Nicotinamide-nucleotide adenylyltransferase from Sulfurisphaera tokodaii is an enzyme of NAD biosynthesis. The site considered here combined a helix bearing both nonpolar and charged side chains with a neighbouring strand and several largely polar loops.

The target sequence: MRAVFPGRFQPFHLGHLAVIEWLLSKYDELIIVVGSGKDSHTIYNPFTAGERILMIKKGLKEFNVDFTRVIFFPIMDSFTSGLWIRNLELYSPKFDVVVSGNPLVISDAREAGYIVDLPPMFNREMYNATKIRKLMLENNESWSELVPKSVYSFIKEIKGDERLRDIARNDY

The starting binder, an 83-residue miniprotein: QKFSNSEEFYDFIIKYVKKLLKKYEKKISKGSSSTDDAKEEFKDEFDDLVEDEFEFGIDEEELEKTLEKLAKKLEKLFKKVFQ

Modelled complex:
């Protein structure tokens, strides 16, 4: 069976990794869908879709996840658009399951005839993207503990935390 | 947010979404944002809320039913503001 795991991954973090490892214990193959793929360099979406995919690949490599079982697919629209599943179906391999706790994603997937699976909770209070972006904005390096080491290194290489702070200064 | 029952969760989400929708309706009416721009920002804030905020002590079957009920209500609320 092949499952779809939709997310924005802004940025990819250890909570996402834990869900992916769980999904690969349950399904043969995983399609990681990166939503809002056209958006970057904004407060809510500081990273490009390609940067986000590279973060995920680096994190999966760091934790020895089998890449042959994972497919990456950017979607230009947000997951709340109502259009994202139809767009995904035009380009993706056939899939059986959509994995989400987002009520709108669940509604869209069920209306399209897919099985919905709920991801387990993996300490979302500690590992969440909003907290990570807030720490980056505050120039508080403790966000390094919330992402894979390879993702931290990549974000520093592209000066992605500085990018987010620059956006905030110019986006009153 | 940690929720111990489905009614608490449902009410929190509806209250939060109504607050966000008021914010974006105001931006549209003042001309500080187009309807399309406001819709996209709203979607990003909502995605953050759902992705980042929920921790559940609710039975999985009860949660699933509540999520379905919530999805239908949210679609109705979105149409009132962004349609």
């Amino acid at each position: 069976m092949r499952a779809v795991f939709p997310g924005r991954f802004q940025p990819f973090h250890l909570g996402h990794l834990a869900v992916i490892e769980w999904l690969l214990s349950k399904y043969d193959e995983l399609i990681i869908v990166v939503g809002s793929g056209k958006d970057s360099h904004t407060i809510y979406n500081p990273f490009t879709a390609g940067e986000r995919i590279l973060m995920i690949k680096k994190g999966l490599k760091e934790f020895n996840v089998d890449f042959t079982r994972v497919i990456f697919f950017p979607i230009m629209d947000s997951f709340t658009s109502g259009l994202w599943i139809r767009n995904l179906e035009l380009y993706s391999p056939k899939f059986d399951v959509v994995v989400s706790g987002n009520p709108l994603v669940i509604s869209d997937a069920r209306e399209a005839g897919y099985i919905v699976d709920l991801p387990p909770m993996f300490n979302r209070e500690m590992y969440n993207a909003t907290k990570i972006r807030k720490l980056m904005l505050e120039n508080n390096e403790s966000w390094s503990e919330l992402v894979p080491k390879s993702v931290y290194s990549f974000i520093k290489e592209i000066k992605g935390d500085e990018r987010l702070r620059d956006i905030a200064r110019n986006d009153y | 947010q940690k929720f111990s029952n489905s009614e608490e969760f449902y009410d929190f989400i509806i209250k939060y979404v109504k607050k966000l929708l008021k914010k974006y309706e105001k931006k549209i009416s003042k001309g500080s944002s187009s309807t399309d721009d406001a819709k996209e920002e709203f979607k990003d804030e909502f995605d953050d809320l759902v992705e980042d905020e929920f921790e559940f002590g609710i039975d999985e079957e009860e949660l699933e039913k509540t999520l379905e009920k919530l999805a239908k209500k949210l679609e109705k609320l979105f149409k009132k503001v962004f349609q």

The binder met the site with its second and third helices and the loop between them. Every structure and outcome below is a model's prediction, and none was checked by experiment. Each design was built on the current lead, initially the starting binder, and compared with it.

## Glutamine at 52

With glutamine in place of Asp52, in the binder's loop, predicted binding was unchanged. The aspartate had rested against the target's Asn128 and Thr130 and hydrogen bonded to Thr130 and the nearby backbone. Glutamine made no lasting contact, which suggests that those exposed bonds were worth little. The starting binder remained the current lead.

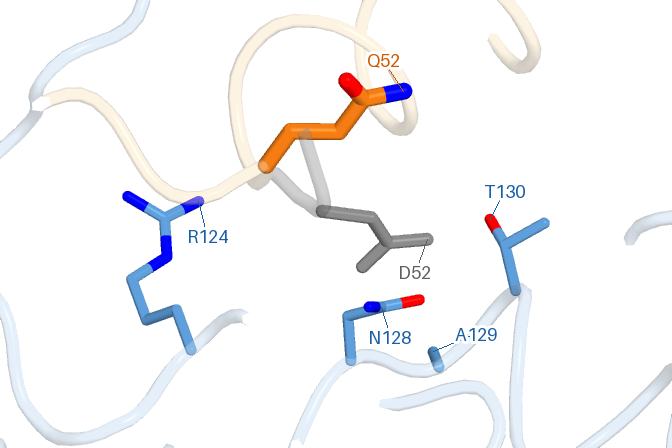
Glutamine in place of Asp52 near the target's Asn128, Ala129 and Thr130, with the old side chain gray, the new one orange and target residues blue. Here and below, any dashes link polar atoms that lie close in one sampled model; the text follows the consensus of the predictions, so the two can differ.

## Leucine at 64

Leucine in place of Glu64, on the third helix, was predicted to improve binding. The glutamate had formed a salt bridge with the target's Arg110, whereas leucine lay against Ile106 and Leu118. Covering these nonpolar side chains probably paid more than an ion pair competing with water. This design became the current lead.

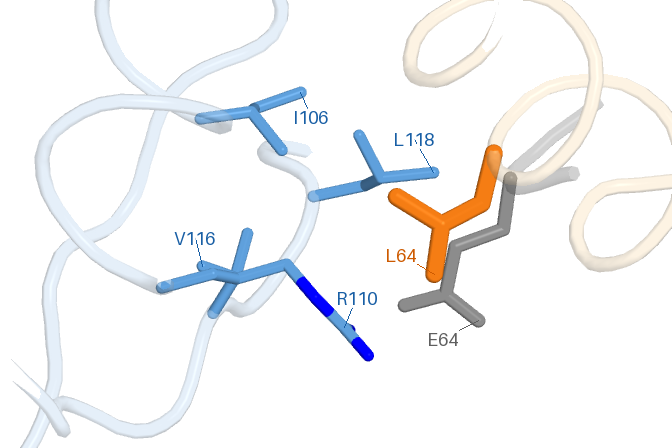
Leucine in place of Glu64, with the target's Ile106, Arg110, Val116 and Leu118.

## Leucine at 60

Leucine in place of Glu60, also on the third helix, sharply reduced predicted binding. Glutamate had touched the target's Leu118 while sitting close to the like charge of Asp117. Leucine kept the first contact and removed the repulsion, so the local chemistry did not explain the result. Farther away, the binder's Asp44 lost some of its hold on the target's Arg8. The substitution was dropped.

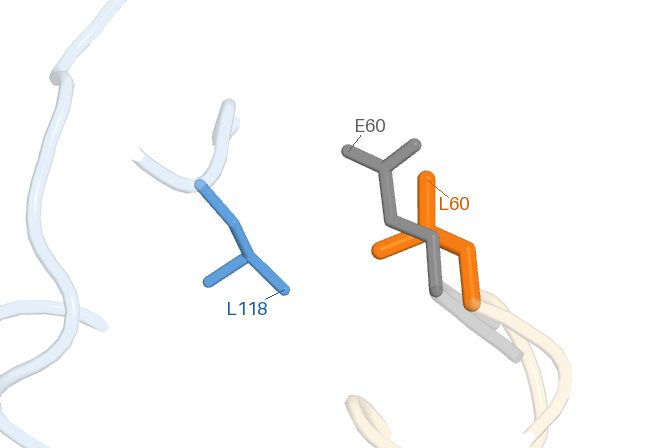
Leucine in place of Glu60 beside the target's Leu118, with the old binder superimposed on the new pose.

## Leucine at 46

With leucine in place of Phe46, on the second helix, the design was less likely to bind, by the model. The ring had lain against the target's Pro103 and Leu104, but leucine only grazed Thr80 and Leu104. It was apparently too small to fill the same space, and phenylalanine stayed.

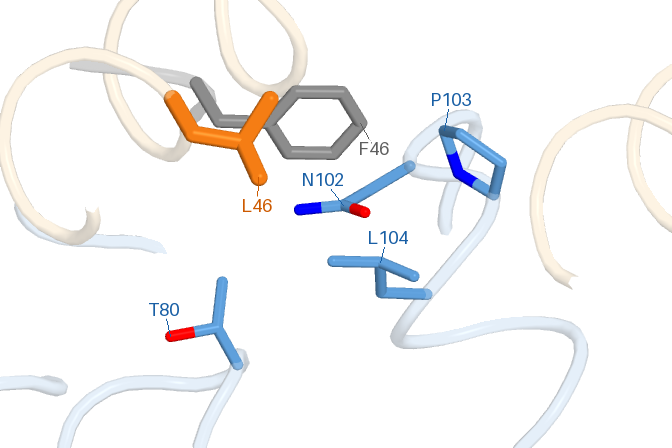
Leucine in place of Phe46, with the target's Thr80, Asn102, Pro103 and Leu104.

## Alanine at 60

Alanine in place of Glu60 left predicted binding about where it was. It removed the charge near the target's Asp117 and gave up most of the contact with Leu118. Either these effects offset each other or neither mattered much. The current lead was retained.

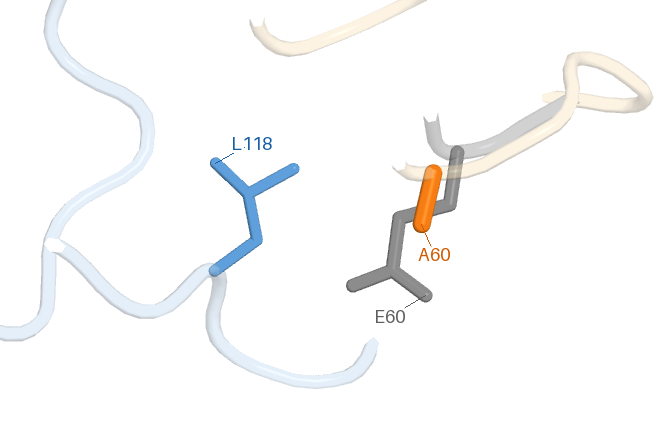
Alanine in place of Glu60 next to the target's Leu118.

## Positions 50, 67 and 75

Tyrosine in place of Val50, phenylalanine in place of Leu67 and glutamine in place of Glu75 were together predicted to impair binding. Both rings kept the old packing around the target's Pro103 and extended it, tyrosine to Gly101 and phenylalanine to Leu118. Position 75 stayed peripheral. However, a backbone hydrogen bond from position 50 to the target's Arg124 disappeared, and the binder's Phe46 and Ala71 slipped off Pro103. The rings may have crowded their neighbours, though no single substitution could be blamed. None was kept.

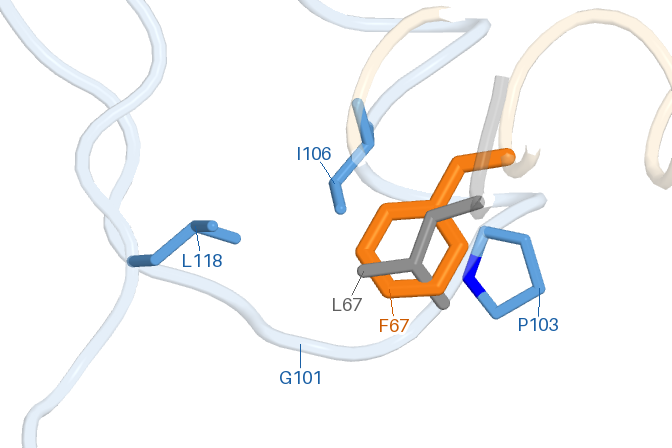
Phenylalanine in place of Leu67, with the target's Gly101, Pro103, Ile106 and Leu118.

## Arginine at 43, leucine at 71

Predicted binding was reduced with arginine in place of Lys43 and leucine in place of Ala71. On the second helix, arginine still touched the target's Thr80 but lost lysine's hydrogen bond to that residue's backbone and its contact with Ser78. On the third, leucine met Ser107 where alanine had rested on Pro103. Either larger side chain might have disturbed the fit, and both were set aside.

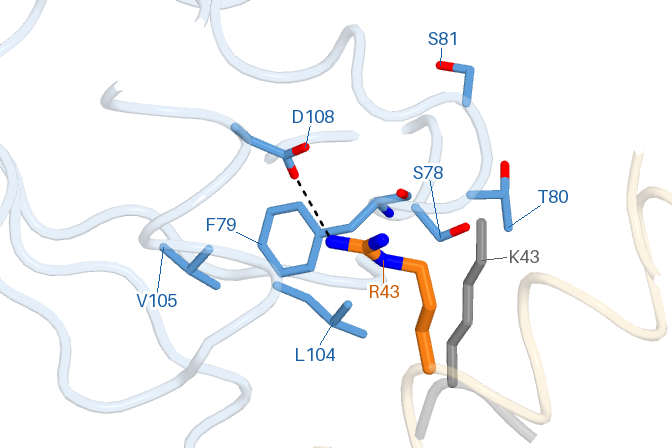
Arginine in place of Lys43, with target residues including Ser78, Phe79, Thr80 and Leu104.

## Tyrosine at 60

Tyrosine in place of Glu60 made binding less likely, by the model. It retained glutamate's contact with the target's Leu118 and added hydrogen bonds to Asp117 and the Leu118 backbone, so the contacts offered no explanation. As with leucine, a bulky, more hydrophobic residue seemed unsuited to this position. Glutamate stayed.

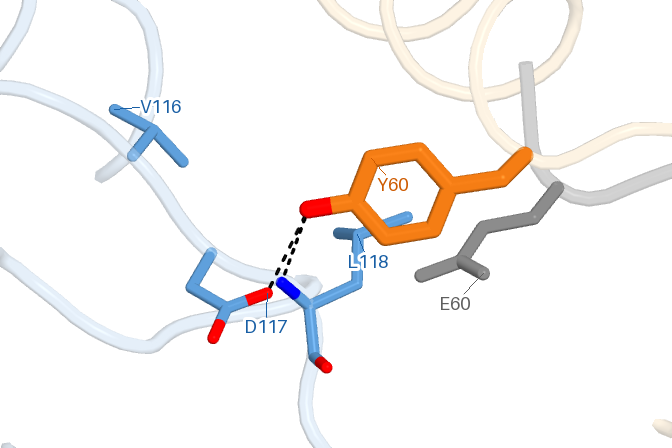
Tyrosine in place of Glu60, with the target's Val116, Asp117 and Leu118.

## Positions 40, 44 and 55

This design combined lysine in place of Glu40, glutamate in place of Asp44 and tyrosine in place of Glu55. Predicted binding was essentially unchanged. Lysine gained a salt bridge to the target's Asp39 but gave up hydrogen bonding to Ser78. Glutamate preserved the salt bridge to Arg8, and tyrosine exchanged a like-charge approach to Glu125 for contact with Met121. Meanwhile, the binder's Phe46 and Asp47 lost contacts with the target's Pro103 and Asn102, respectively. Gains and losses may have cancelled, and the current lead stood.

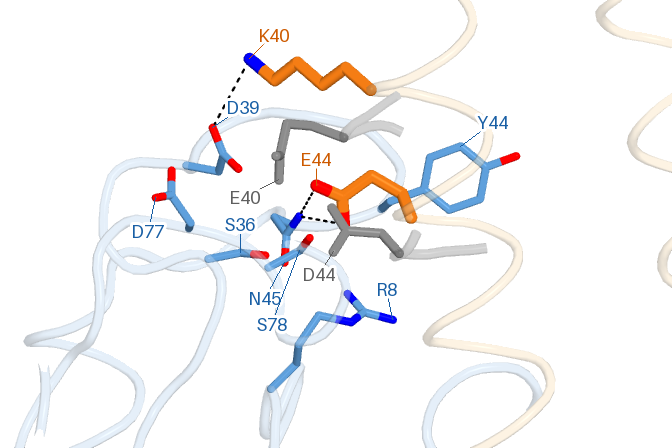
Glutamate in place of Asp44 and lysine in place of Glu40, with target residues including Arg8, Asp39, Asn45 and Ser78.

## Tyrosines at 46 and 56

Tyrosine in place of Phe46, together with tyrosine in place of Phe56, improved predicted binding. At 46 the ring kept its contact with the target's Leu104, traded Pro103 for Thr80 and Asn102, and hydrogen bonded to Asn102. At 56, in the loop, it lay against Met121 as before. An aromatic ring with a polar tip plausibly suited the mixed surface facing 46, although that substitution was not tested alone. Both entered the current lead.

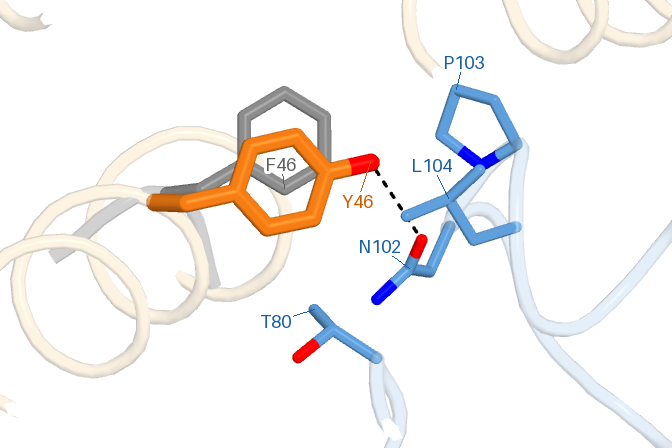
Tyrosine in place of Phe46, with the target's Thr80, Asn102, Pro103 and Leu104.

## Leucines at 43 and 71

With leucine in place of Lys43 and leucine in place of Ala71, the design was far less likely to bind, by the model. Lysine had touched the target's Ser78 and Thr80, and alanine its Pro103, but the new design could not be placed reliably enough to read its contacts. Leucine at 71 had now appeared in two setbacks, hinting at limited room, though each time position 43 had changed too. Neither substitution was kept.

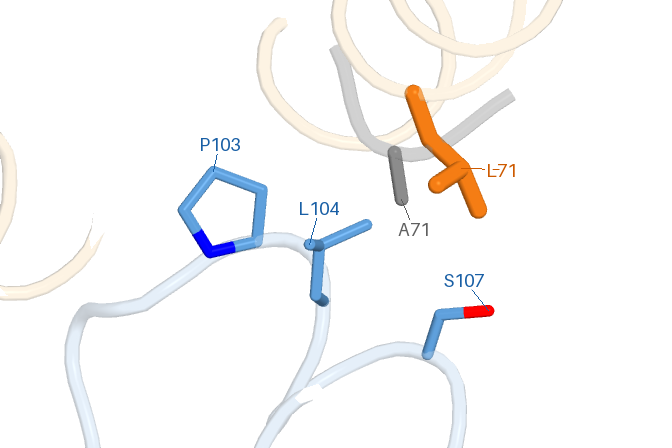
Leucine in place of Ala71, with the target's Pro103, Leu104 and Ser107.

## Arginines at 51 and 75

Arginine in place of Glu51 and arginine in place of Glu75 were predicted to impair binding severely. Glu51 had only brushed the target, while its replacement hydrogen bonded to the backbone of the target's Pro6. At 75, repulsion from the target's Asp108 became a salt bridge, joined by a hydrogen bond to Ser107. These gains did not account for the outcome. One possibility is that Arg51 was poorly accommodated near the target's positive Arg8 and Arg124. Both glutamates stayed.

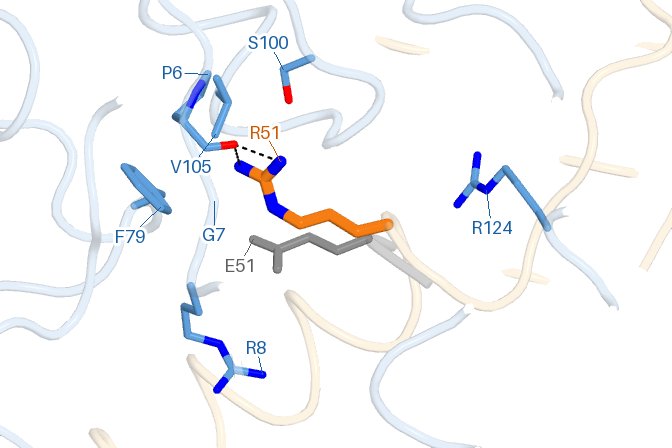
Arginine in place of Glu51, with target residues including Pro6, Gly7, Arg8 and Arg124.

## Positions 51, 60 and 70

Predicted binding fell steeply with alanine in place of Glu51, proline in place of Glu60 and arginine in place of Leu70. Alanine, like glutamate, made little contact, and proline still touched the target's Leu118. Arginine lost leucine's packing against Pro103, as did the binder's neighbouring Ala71. Lost nonpolar contact was a plausible cause, as was proline straining the helix, but the design could not separate them. It was discarded.

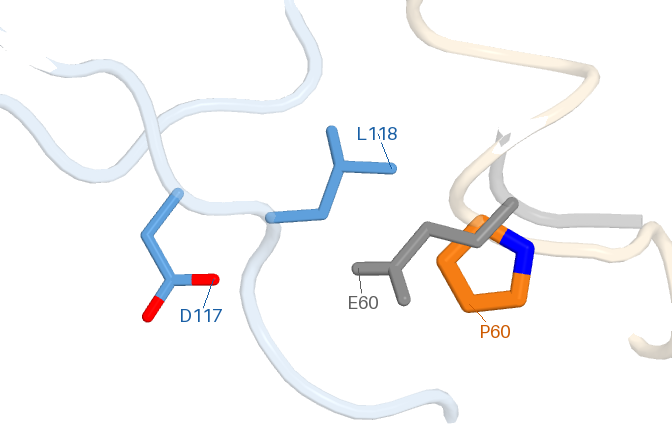
Proline in place of Glu60, with the target's Asp117 and Leu118.

## Positions 43, 52 and 71

Glutamate in place of Lys43, glutamine in place of Asp52 and glycine in place of Ala71 made the design more likely to bind, by the model. Glutamate hydrogen bonded to the target's Thr80, which lysine had merely touched in the current lead. Glutamine gave up contact with Asn128, and glycine only skimmed the surface around Pro103 where alanine had rested. The binder's Leu64 also reached the target's Val116.

Since glutamine alone had been neutral earlier, the new hydrogen bond or the extra room at 71 seemed the likelier source of the gain. All three substitutions were carried forward.

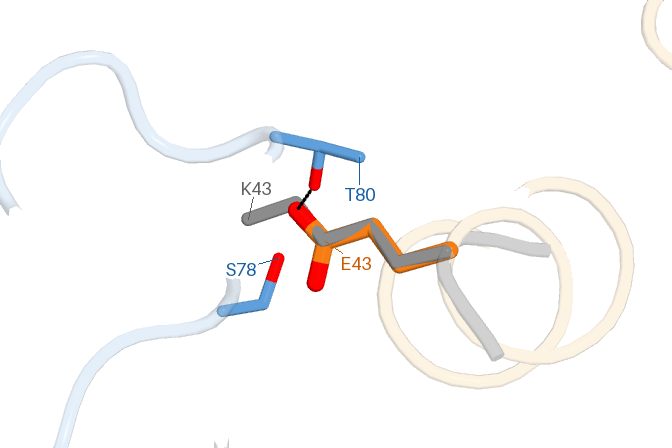
Glutamate in place of Lys43, with the target's Ser78 and Thr80.

## Serine at 44

Serine in place of Asp44, on the second helix, made no appreciable difference to predicted binding. It kept the contact with the target's Tyr44 and the hydrogen bond to Asn45, while removing a like charge near Asp39. A small polar group appeared sufficient here, but with no gain, the current lead kept its aspartate.

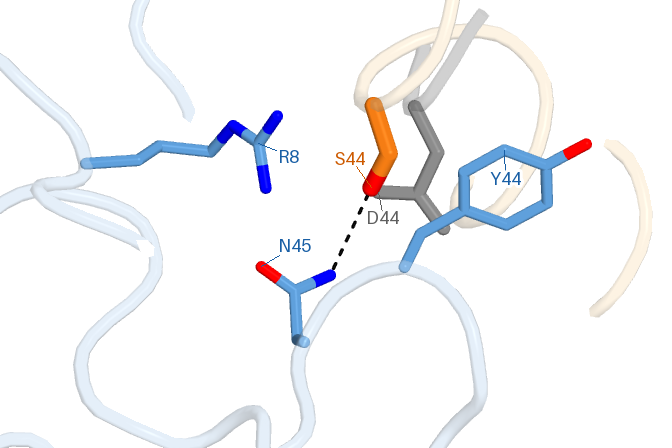
Serine in place of Asp44, with the target's Arg8, Tyr44 and Asn45.

## Threonine at 71

Threonine in place of Gly71 greatly reduced predicted binding. Where glycine had scarcely made contact, threonine pressed against the target's Leu104 and Ser107 and hydrogen bonded to the Pro103 backbone. Yet the binder's Leu64 lost the target's Val116, and its Glu68 came away from Arg110. The branched side chain probably propped the helices apart, consistent with both designs that had leucine here. Glycine was retained.

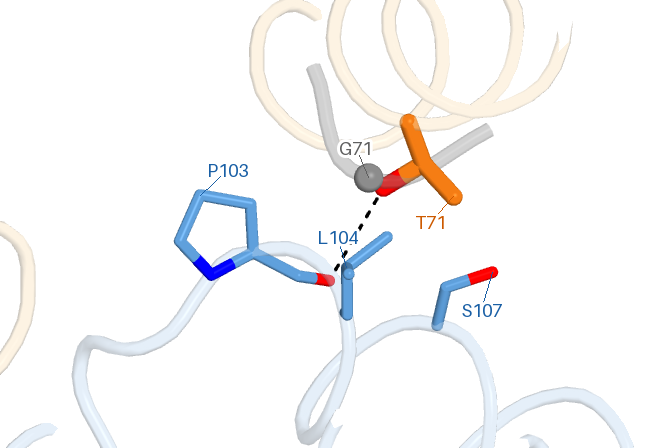
Threonine in place of Gly71, with the target's Pro103, Leu104 and Ser107.

## Tyrosine at 78

Predicted binding was improved by tyrosine in place of Phe78, late in the third helix. Phenylalanine had touched the target's Thr80 and Leu104. Tyrosine let go of Leu104 but stayed against Thr80 and hydrogen bonded to it, suggesting that a hydroxyl suited this polar edge of the site. The design became the current lead.

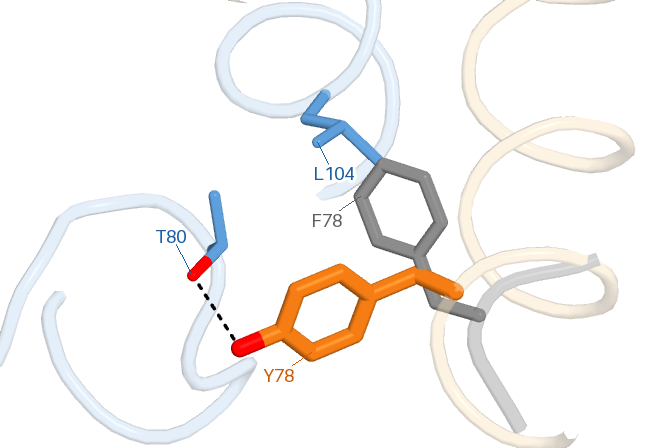
Tyrosine in place of Phe78, with the target's Thr80 and Leu104.

## Glutamine at 43, aspartate at 56

Glutamine in place of Glu43 and aspartate in place of Tyr56 were together predicted to impair binding. Glutamine preserved the hydrogen bonds to the target's Ser78 and Thr80, while aspartate lost tyrosine's faint contact with Met121. The binder's Glu40 also left the target's Thr42 and Tyr44, pairing with Lys38 instead. These shifts did not identify which substitution was responsible, and neither was adopted.

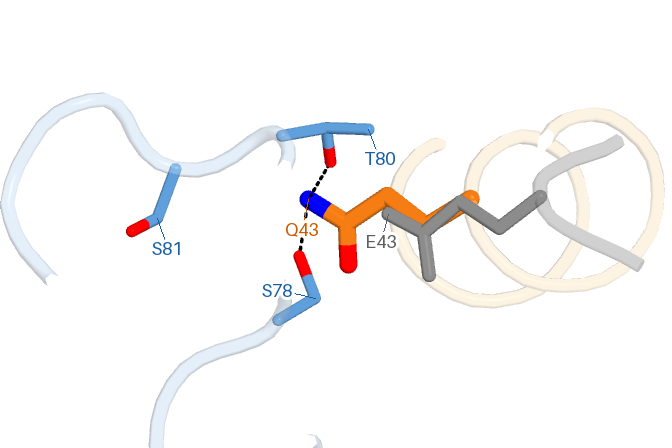
Glutamine in place of Glu43, with the target's Ser78, Thr80 and Ser81.

## What the predictions favor

The best design overall was the one that introduced Tyr78. It also carried Glu43, Tyr46, Gln52, Tyr56, Leu64 and Gly71. By the model, it was far more likely to bind than the starting binder, and its interface was predicted with confidence.

Its sequence: QKFSNSEEFYDFIIKYVKKLLKKYEKKISKGSSSTDDAKEEFEDEYDDLVEQEFEYGIDEEELLKTLEKLGKKLEKLYKKVFQ

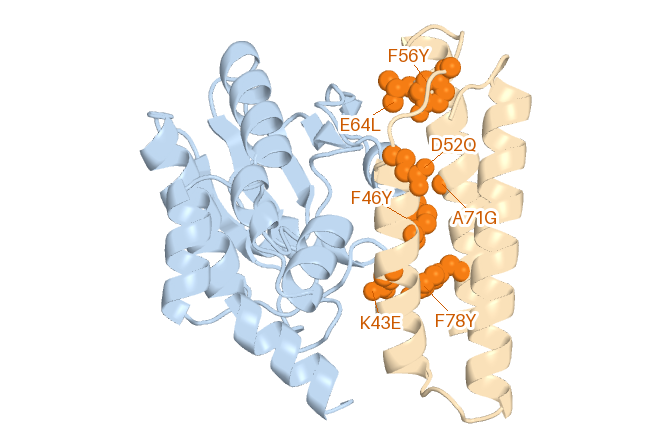
The final complex, with the target pale blue, the binder pale orange and side chains that differ from the start shown as orange spheres.

The predictions favored nonpolar cover for the target's Pro103, Leu104, Ile106, Val116 and Leu118. The binder supplied it with Val50 and leucines at 63, 64, 67, 70 and 74, and the gain at 64 was shown by a single substitution. At the polar border, they favored hydrogen-bonding side chains: Tyr78 and Glu43 toward the target's Thr80, and Tyr46 toward its Asn102. The binder's acidic Asp44 and Asp47 paired with the target's Arg8, although serine was tolerated at 44 and the loop's hydrogen bonds at 52 appeared dispensable.

The models argued against replacing the ring at 46 with leucine, putting leucine or tyrosine at 60, or going larger than glycine or alanine at 71. Designs with arginine at 43, 51, 70 or 75 also fared worse, though always alongside other changes. Above all, the predictions favored side chains that matched the surface and left their neighbours seated, since an added hydrogen bond or salt bridge often came with no predicted benefit.